# Mutating a minibinder against a Neisseriaceae lysozyme inhibitor

The target is the membrane-bound lysozyme inhibitor of c-type lysozyme from Neisseriaceae.

Target sequence: MKKIALTAAAIAMAMSMNVAQAAPKKVQQFECQNGATVTLTRLSTDKIRIKVDTIGASTVLKAAPSGSGERYIANKGFYKKGTEFHFKGKDAHLIFNDPYQNVVETSCRGK

Starting binder: NPIPPDFDPDEFDDSPETRRALEALLRKVRENPGNPDLARFGAIAARKFEDYLRALAQRAARQ

A model of the two together, with the target as the first chain:
Amino acid sequence: MKKIALTAAAIAMAMSMNVAQAAPKKVQQFECQNGATVTLTRLSTDKIRIKVDTIGASTVLKAAPSGSGERYIANKGFYKKGTEFHFKGKDAHLIFNDPYQNVVETSCRGK
Amino acid sequence: NPIPPDFDPDEFDDSPETRRALEALLRKVRENPGNPDLARFGAIAARKFEDYLRALAQRAARQ
């Protein structure tokens, strides 16, 4: 059988930025113990976007109650399943469900 | 291994950037054989990519 390569055109998950003069606005990166890198972009006072490099996708999370730091969740985030990102300063925690019914939970550190 | 029933290959970003990130992850797994978090996540990532390729092949065969 002939192989058909269905390649989605790469959509730059990084926003088109202004030239080198653009001030960085609400973009943070975290390195996770499981080897993933998370890029966080603030969208509004109650919404963020996170991108996980090994997924190659981003999702929008909405602010949720937290006793400390900032907590953001989506019921249909990565893989249309529960996704949570919680951070305080440079300490962060990523939780999501993968397509194999695993909960992926990892600690992350801000750059 | 069977492809999970809710696996959707159209949600997979098959871009050069994602492929490089996956390759880098798998390299870290090889270079750090005593790190269980890397090994577990690397195995999941590798299986996901293999399932993506199989799902594409199955879709093409039905056309």
């Amino acid at each position: 059988m002939k192989k058909i390569a269905l390649t989605a055109a790469a959509i730059a998950m990084a926003m088109s930025m202004n030239v080198a003069q653009a001030a960085p606005k609400k973009v943070q990166q975290f390195e996770c113990q499981n080897g993933a890198t998370v890029t966080l972009t603030r969208l509004s006072t109650d919404k963020i976007r996170i991108k996980v490099d090994t997924i190659g996708a981003s999702t929008v999370l909405k602010a949720a109650p937290s006793g400390s730091g900032e907590r953001y969740i989506a019921n249909k985030g990565f893989y249309k399943k529960g996704t949570e990102f919680h951070f305080k300063g440079k300490d962060a925690h990523l939780i999501f469900n993968d397509p194999y019914q695993n909960v992926v939970e990892t600690s992350c550190r801000g750059k | 291994n069977p492809i999970p029933p809710d696996f959707d290959p159209d949600e997979f970003d098959d871009s050069p950037e994602t492929r490089r990130a996956l390759e880098a992850l798998l390299r870290k797994v090889r270079e750090n054989p005593g790190n269980p978090d890397l090994a577990r996540f690397g195995a999941i990532a590798a299986r996901k990519f293999e399932d993506y390729l199989r799902a594409l092949a199955q879709r093409a065969a039905r056309q």

All structures and binding outcomes here are computed predictions, and none has been measured.

## L56F and A61S

Binder residues L56 and A61 sit late in helix 2, with no steady target contact. So here's the deal with this variant: it is predicted to bind far worse than the starting baseline. No reliable binding pose emerges, and the original contacts don't explain why.

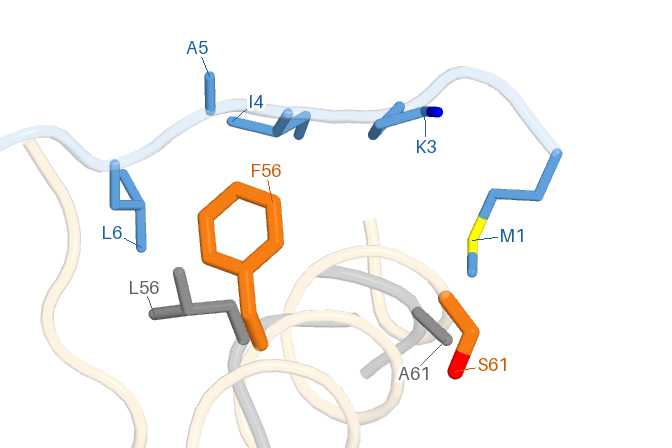
L56F and A61S overlaid on the baseline pose near target M1, K3 and L6, with old side chains gray, new ones orange and target residues blue. In every panel, a dashed line is a polar contact in that particular model; the text follows the consensus of the predictions, so the two can differ.

## Y52L and R59F

Y52 and R59, also in helix 2, likewise lack steady target partners. The model suggests that these mutations leave affinity far lower. The binder can't be placed with confidence, so one or both positions may matter indirectly, perhaps through the fold.

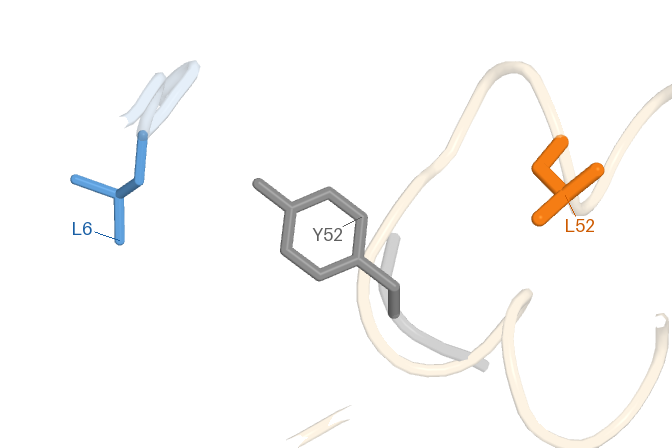
Y52L overlaid on the baseline pose near target L6.

## D37Q

In helix 2, D37 rests against target N34. The binder with D37Q is predicted to underperform the baseline badly. Glutamine adds length and removes a charge, but without a trustworthy pose the cause is unclear.

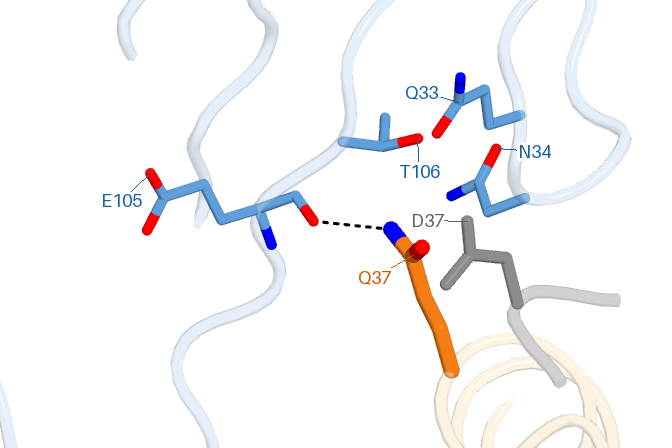
D37Q beside target Q33, N34 and T106.

## F41M

F41, in helix 2, nestles among target N34, A36, T54 and V104. Introducing F41M sharply decreases predicted affinity. The pose becomes uncertain, which suggests that this baseline relies on the broad, rigid ring to seat itself.

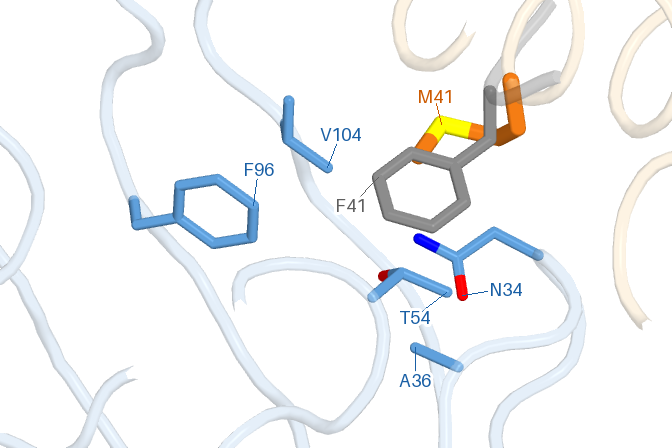
F41M overlaid on the baseline pose among target N34, A36, T54 and V104.

## L22Y and D37Q

L22 in helix 1 touches target T54, while D37 touches target N34. Carrying L22Y and D37Q, the modelled complex appears more stable, and this variant becomes the baseline.

The pose shifts: Y22 only grazes T54, while Q37 lies against target Q33 and N34 and hydrogen-bonds to target Q33 and T106. Since D37Q alone fares badly, tyrosine may favor a pose where the longer amide finds partners. L22Y isn't tested alone.

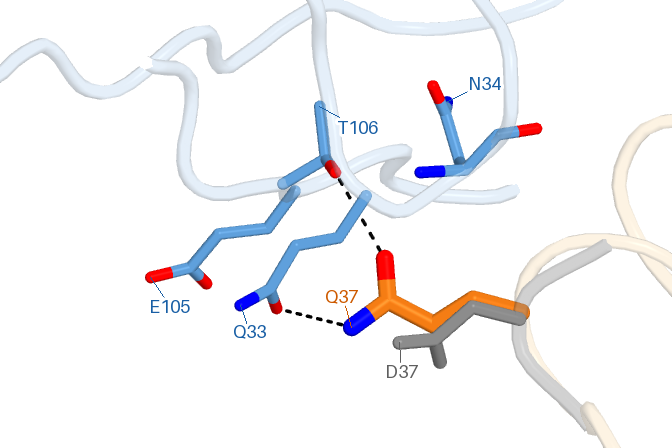
D37Q near target Q33, N34 and T106.

## E11D and F41M

Binder loop residue E11 forms a salt bridge with target K80, and F41 contacts target N34, A36 and T54. It would seem that this pair leaves predicted affinity much lower. There is no dependable pose. The shorter aspartate might strain the bridge, but losing the ring could be enough.

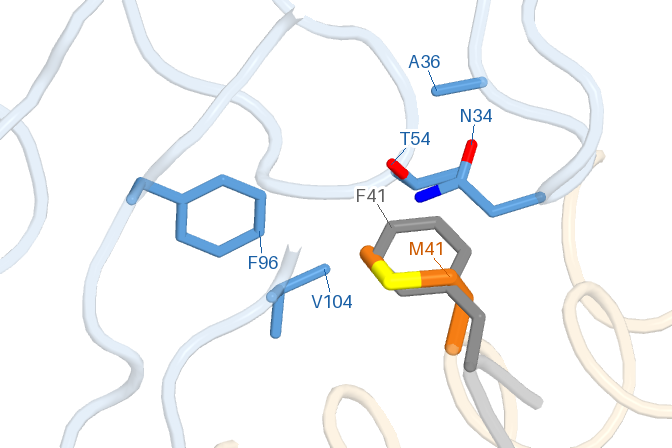
F41M near target N34, A36 and T54.

## F41M with Y22 and Q37 in place

Now only F41 changes, again where it meets target N34, A36 and T54. Here's the deal: this variant is expected to bind far worse.

In a shifted pose, M41 meets target T54 and F96. Binder K28 gains a salt bridge to target D53, but binder D13 and T18 lose target G56, so the ring may help keep the wider interface aligned.

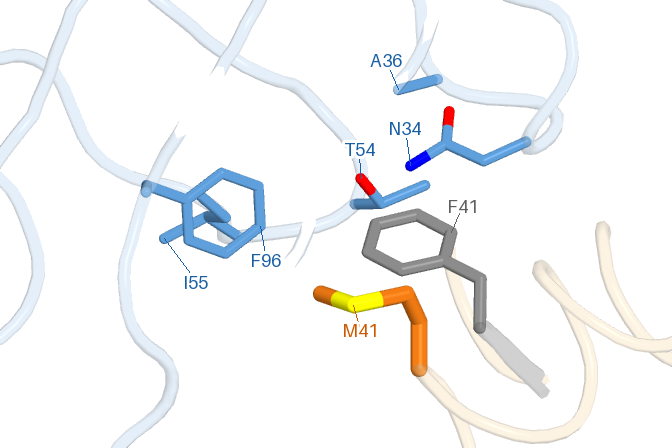
F41M with target T54, I55 and F96.

## E17S

E17, in helix 1, has no steady target contact. The model suggests that E17S leaves affinity higher, so it joins the baseline.

S17 brushes target K51 and binder T18 gains a hydrogen bond to that lysine, although Q37 loses its bond to target T106. The smaller side chain plausibly gives K51 room to settle against the helix.

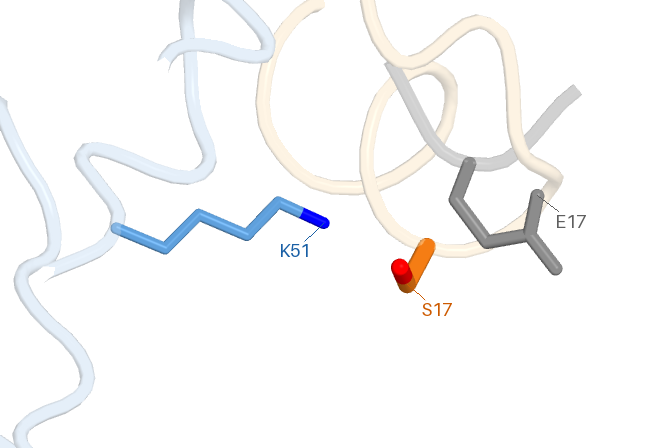
E17S next to target K51.

## F41M with S17 in place

F41 now covers target N34, G35, A36 and I55. The binder with F41M falls far short of the baseline in predicted binding. M41 keeps only N34 and A36, and binder K48 loses hydrogen bonds to target Y79 and Y100. A new salt bridge from binder R40 to target D98 apparently can't compensate.

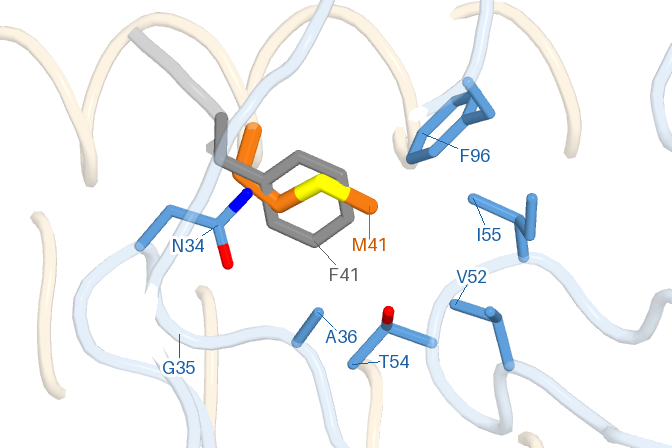
F41M among target N34, G35, A36 and I55.

## F7A and D13E

In the binder's loop, F7 skims target Y100, while D13 makes a salt bridge to target K51 and a backbone-to-backbone hydrogen bond with target G56. Introducing both mutations greatly decreases computed affinity.

A7 has no steady contact. E13 keeps the bridge but loses the backbone bond, and binder T18 loses its bond to K51. Either mutation could be unsettling the loop.

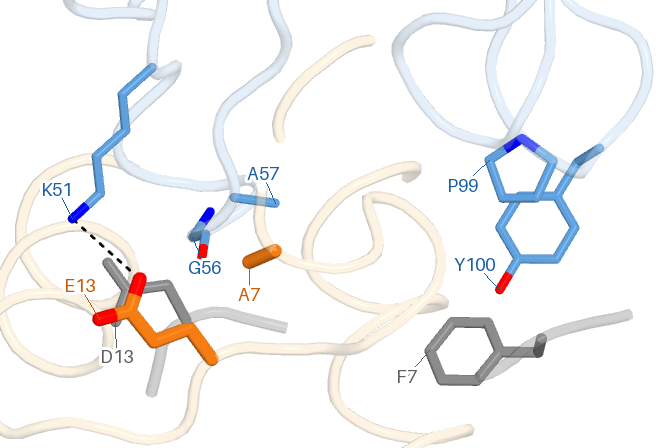
D13E and F7A near target K51, G56, P99 and Y100.

## Y22L and Q37D

These mutations restore two starting residues, where Y22 lightly touches target T54 and Q37 contacts target Q33 and N34. Carrying both, the modelled complex appears far less stable. No convincing pose remains, so S17 seemingly can't stand in for the Y22 and Q37 pair.

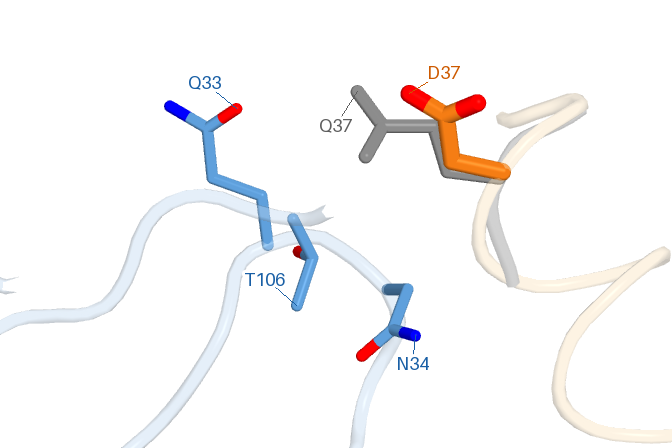
Q37D overlaid on the baseline pose beside target Q33, N34 and T106.

## K28Y

K28, in helix 1, makes only glancing contact with target E31. It would seem that K28Y leaves predicted affinity far lower. The pose is unresolved. Losing a positive charge near that glutamate or adding bulk might matter, but so faint a contact explains little.

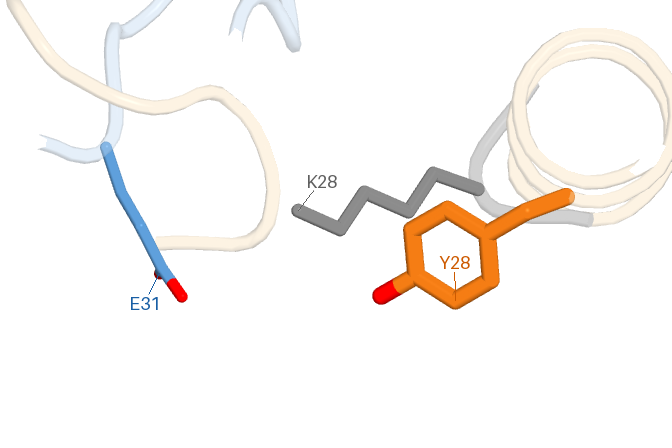
K28Y overlaid on the baseline pose near target E31.

## P4F

Binder loop residue P4 lies against target Y100. Here's the deal with P4F: predicted binding is far worse. The model finds no credible placement. Proline both stiffens a loop and stacks well on aromatic rings, and the larger phenylalanine may disrupt that fit.

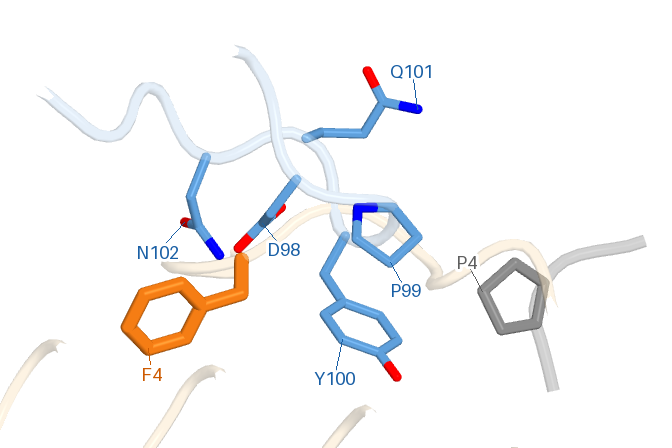
P4F overlaid on the baseline pose near target P99 and Y100.

## L25H

L25, in helix 1, sits against target G35 and T54. The model suggests that L25H leaves affinity about where it was, so the baseline keeps leucine. H25 touches the same two residues while contacts elsewhere reshuffle, implying that this spot tolerates a more polar side chain of similar size.

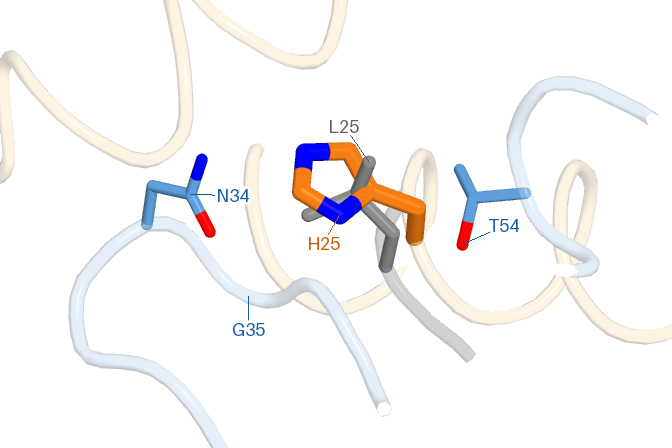
L25H beside target G35 and T54.

## F41Q

Glutamine replaces the binder ring that spans target N34, G35, A36 and I55. The binder with F41Q is predicted to underperform the baseline by a wide margin. Its pose is unreliable, probably because a flexible polar amide covers these backbone and nonpolar surfaces poorly.

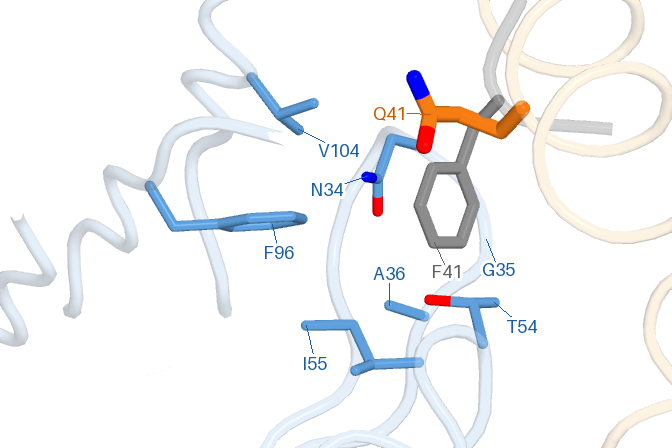
F41Q among target N34, G35, A36 and I55.

## K48I

K48, in helix 2, hydrogen-bonds to target Y79 and the backbone of target I55, while its own backbone bonds to target Y100. Introducing K48I increases predicted affinity, making this the baseline.

I48 keeps the Y100 bond and tucks against target I55, P99 and Y100. Binder D6 gains a salt bridge to target K81, and binder F7 reaches P99. This largely nonpolar patch likely suits a branched hydrocarbon better than a charge that is costly to bury.

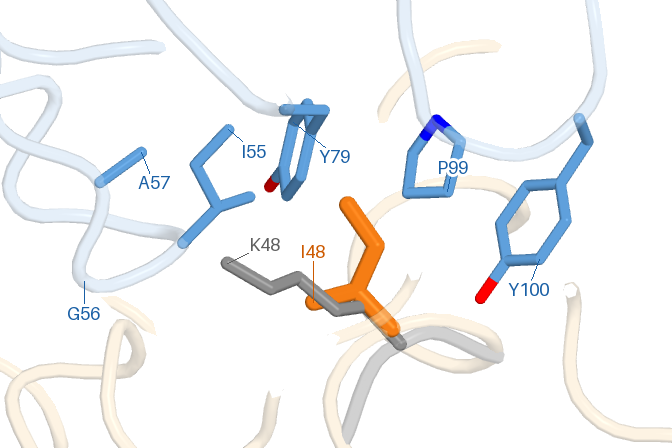
K48I among target I55, Y79, P99 and Y100.

## R47L and I48V

Both helix 2 residues touch target Y100 and bond to it through their backbones, and I48 also contacts target I55 and P99. Carrying R47L and I48V, the modelled complex appears about as stable as the baseline, which stays.

V48 loses I55, but the other contacts persist. Backbone bonds need no particular side chain, which may explain the tolerance.

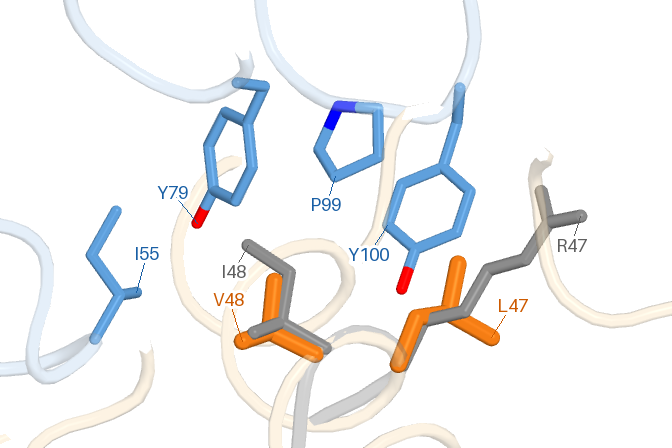
I48V and R47L near target I55, P99 and Y100.

## R40S and F41M

In helix 2, R40 hydrogen-bonds to the backbone of target V103, and F41 contacts target N34, G35, A36, I55 and V104. It would seem that this pair leaves predicted affinity roughly unchanged, and neither mutation is kept.

S40 has no steady partner and M41 retains only N34, so the contacts don't explain the result. Perhaps I48 makes the ring less essential, or S40 accommodates methionine; this variant can't separate the two.

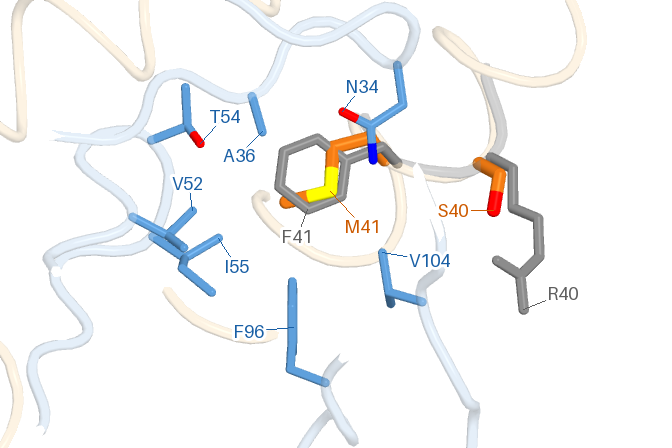
F41M and R40S near target N34, A36, I55 and V104.

## R40L and D51T

R40 bonds to the target's V103 backbone, while D51, further along helix 2, touches and hydrogen-bonds to target Y100. So here's the deal: predicted binding is about the same, and the baseline stands.

L40 makes no steady contact, but T51 still bonds to Y100. Binder R47 and I48 lose their backbone bonds, possibly offset by new contacts such as binder I44 with target V104.

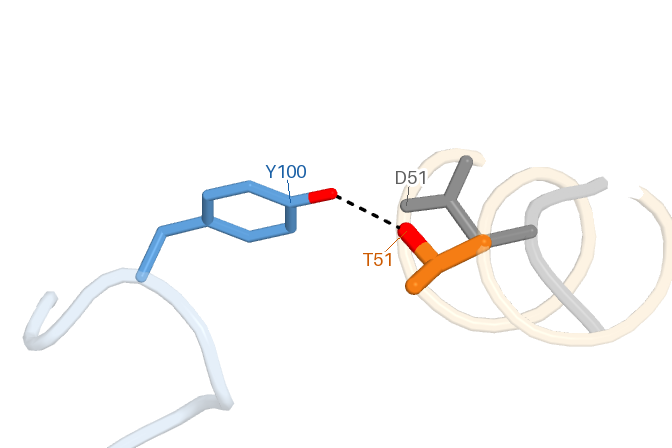
D51T beside target Y100.

## What the predictions favor

The best design carries E17S, L22Y, D37Q and K48I, and is predicted to bind far better than the start, with a confidently modelled interface.

Final binder: NPIPPDFDPDEFDDSPSTRRAYEALLRKVRENPGNPQLARFGAIAARIFEDYLRALAQRAARQ

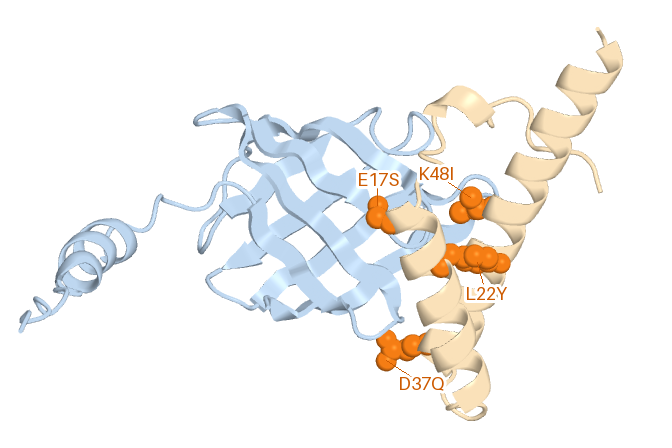
The final complex, with the target pale blue, the binder pale orange and side chains that differ from the start as orange spheres.

The predictions favor a nonpolar center on binder helix 2. Position 48 suits a branched hydrophobic residue against target I55, P99 and Y100. Position 41 is safest as phenylalanine over target N34 to A36, since methionine keeps pace only alongside S40 and I48.

Around that center, they favor a small serine at binder position 17, with D13 and T18 also holding target K51, and glutamine at 37 against target Q33 and N34, provided Y22 accompanies it. The binder's loop supplies P4 against target Y100, plus the acidic D6 and E11 opposite target K81 and K80.

Binder positions 25, 40, 47 and 51 tolerate the changes tried, in the combinations shown. The predictions argue against glutamine at 41, bulky aromatics at 4 or 28, and F7A with D13E. They also disfavor both mutation pairs late in helix 2, so a residue without target contacts isn't necessarily free to change.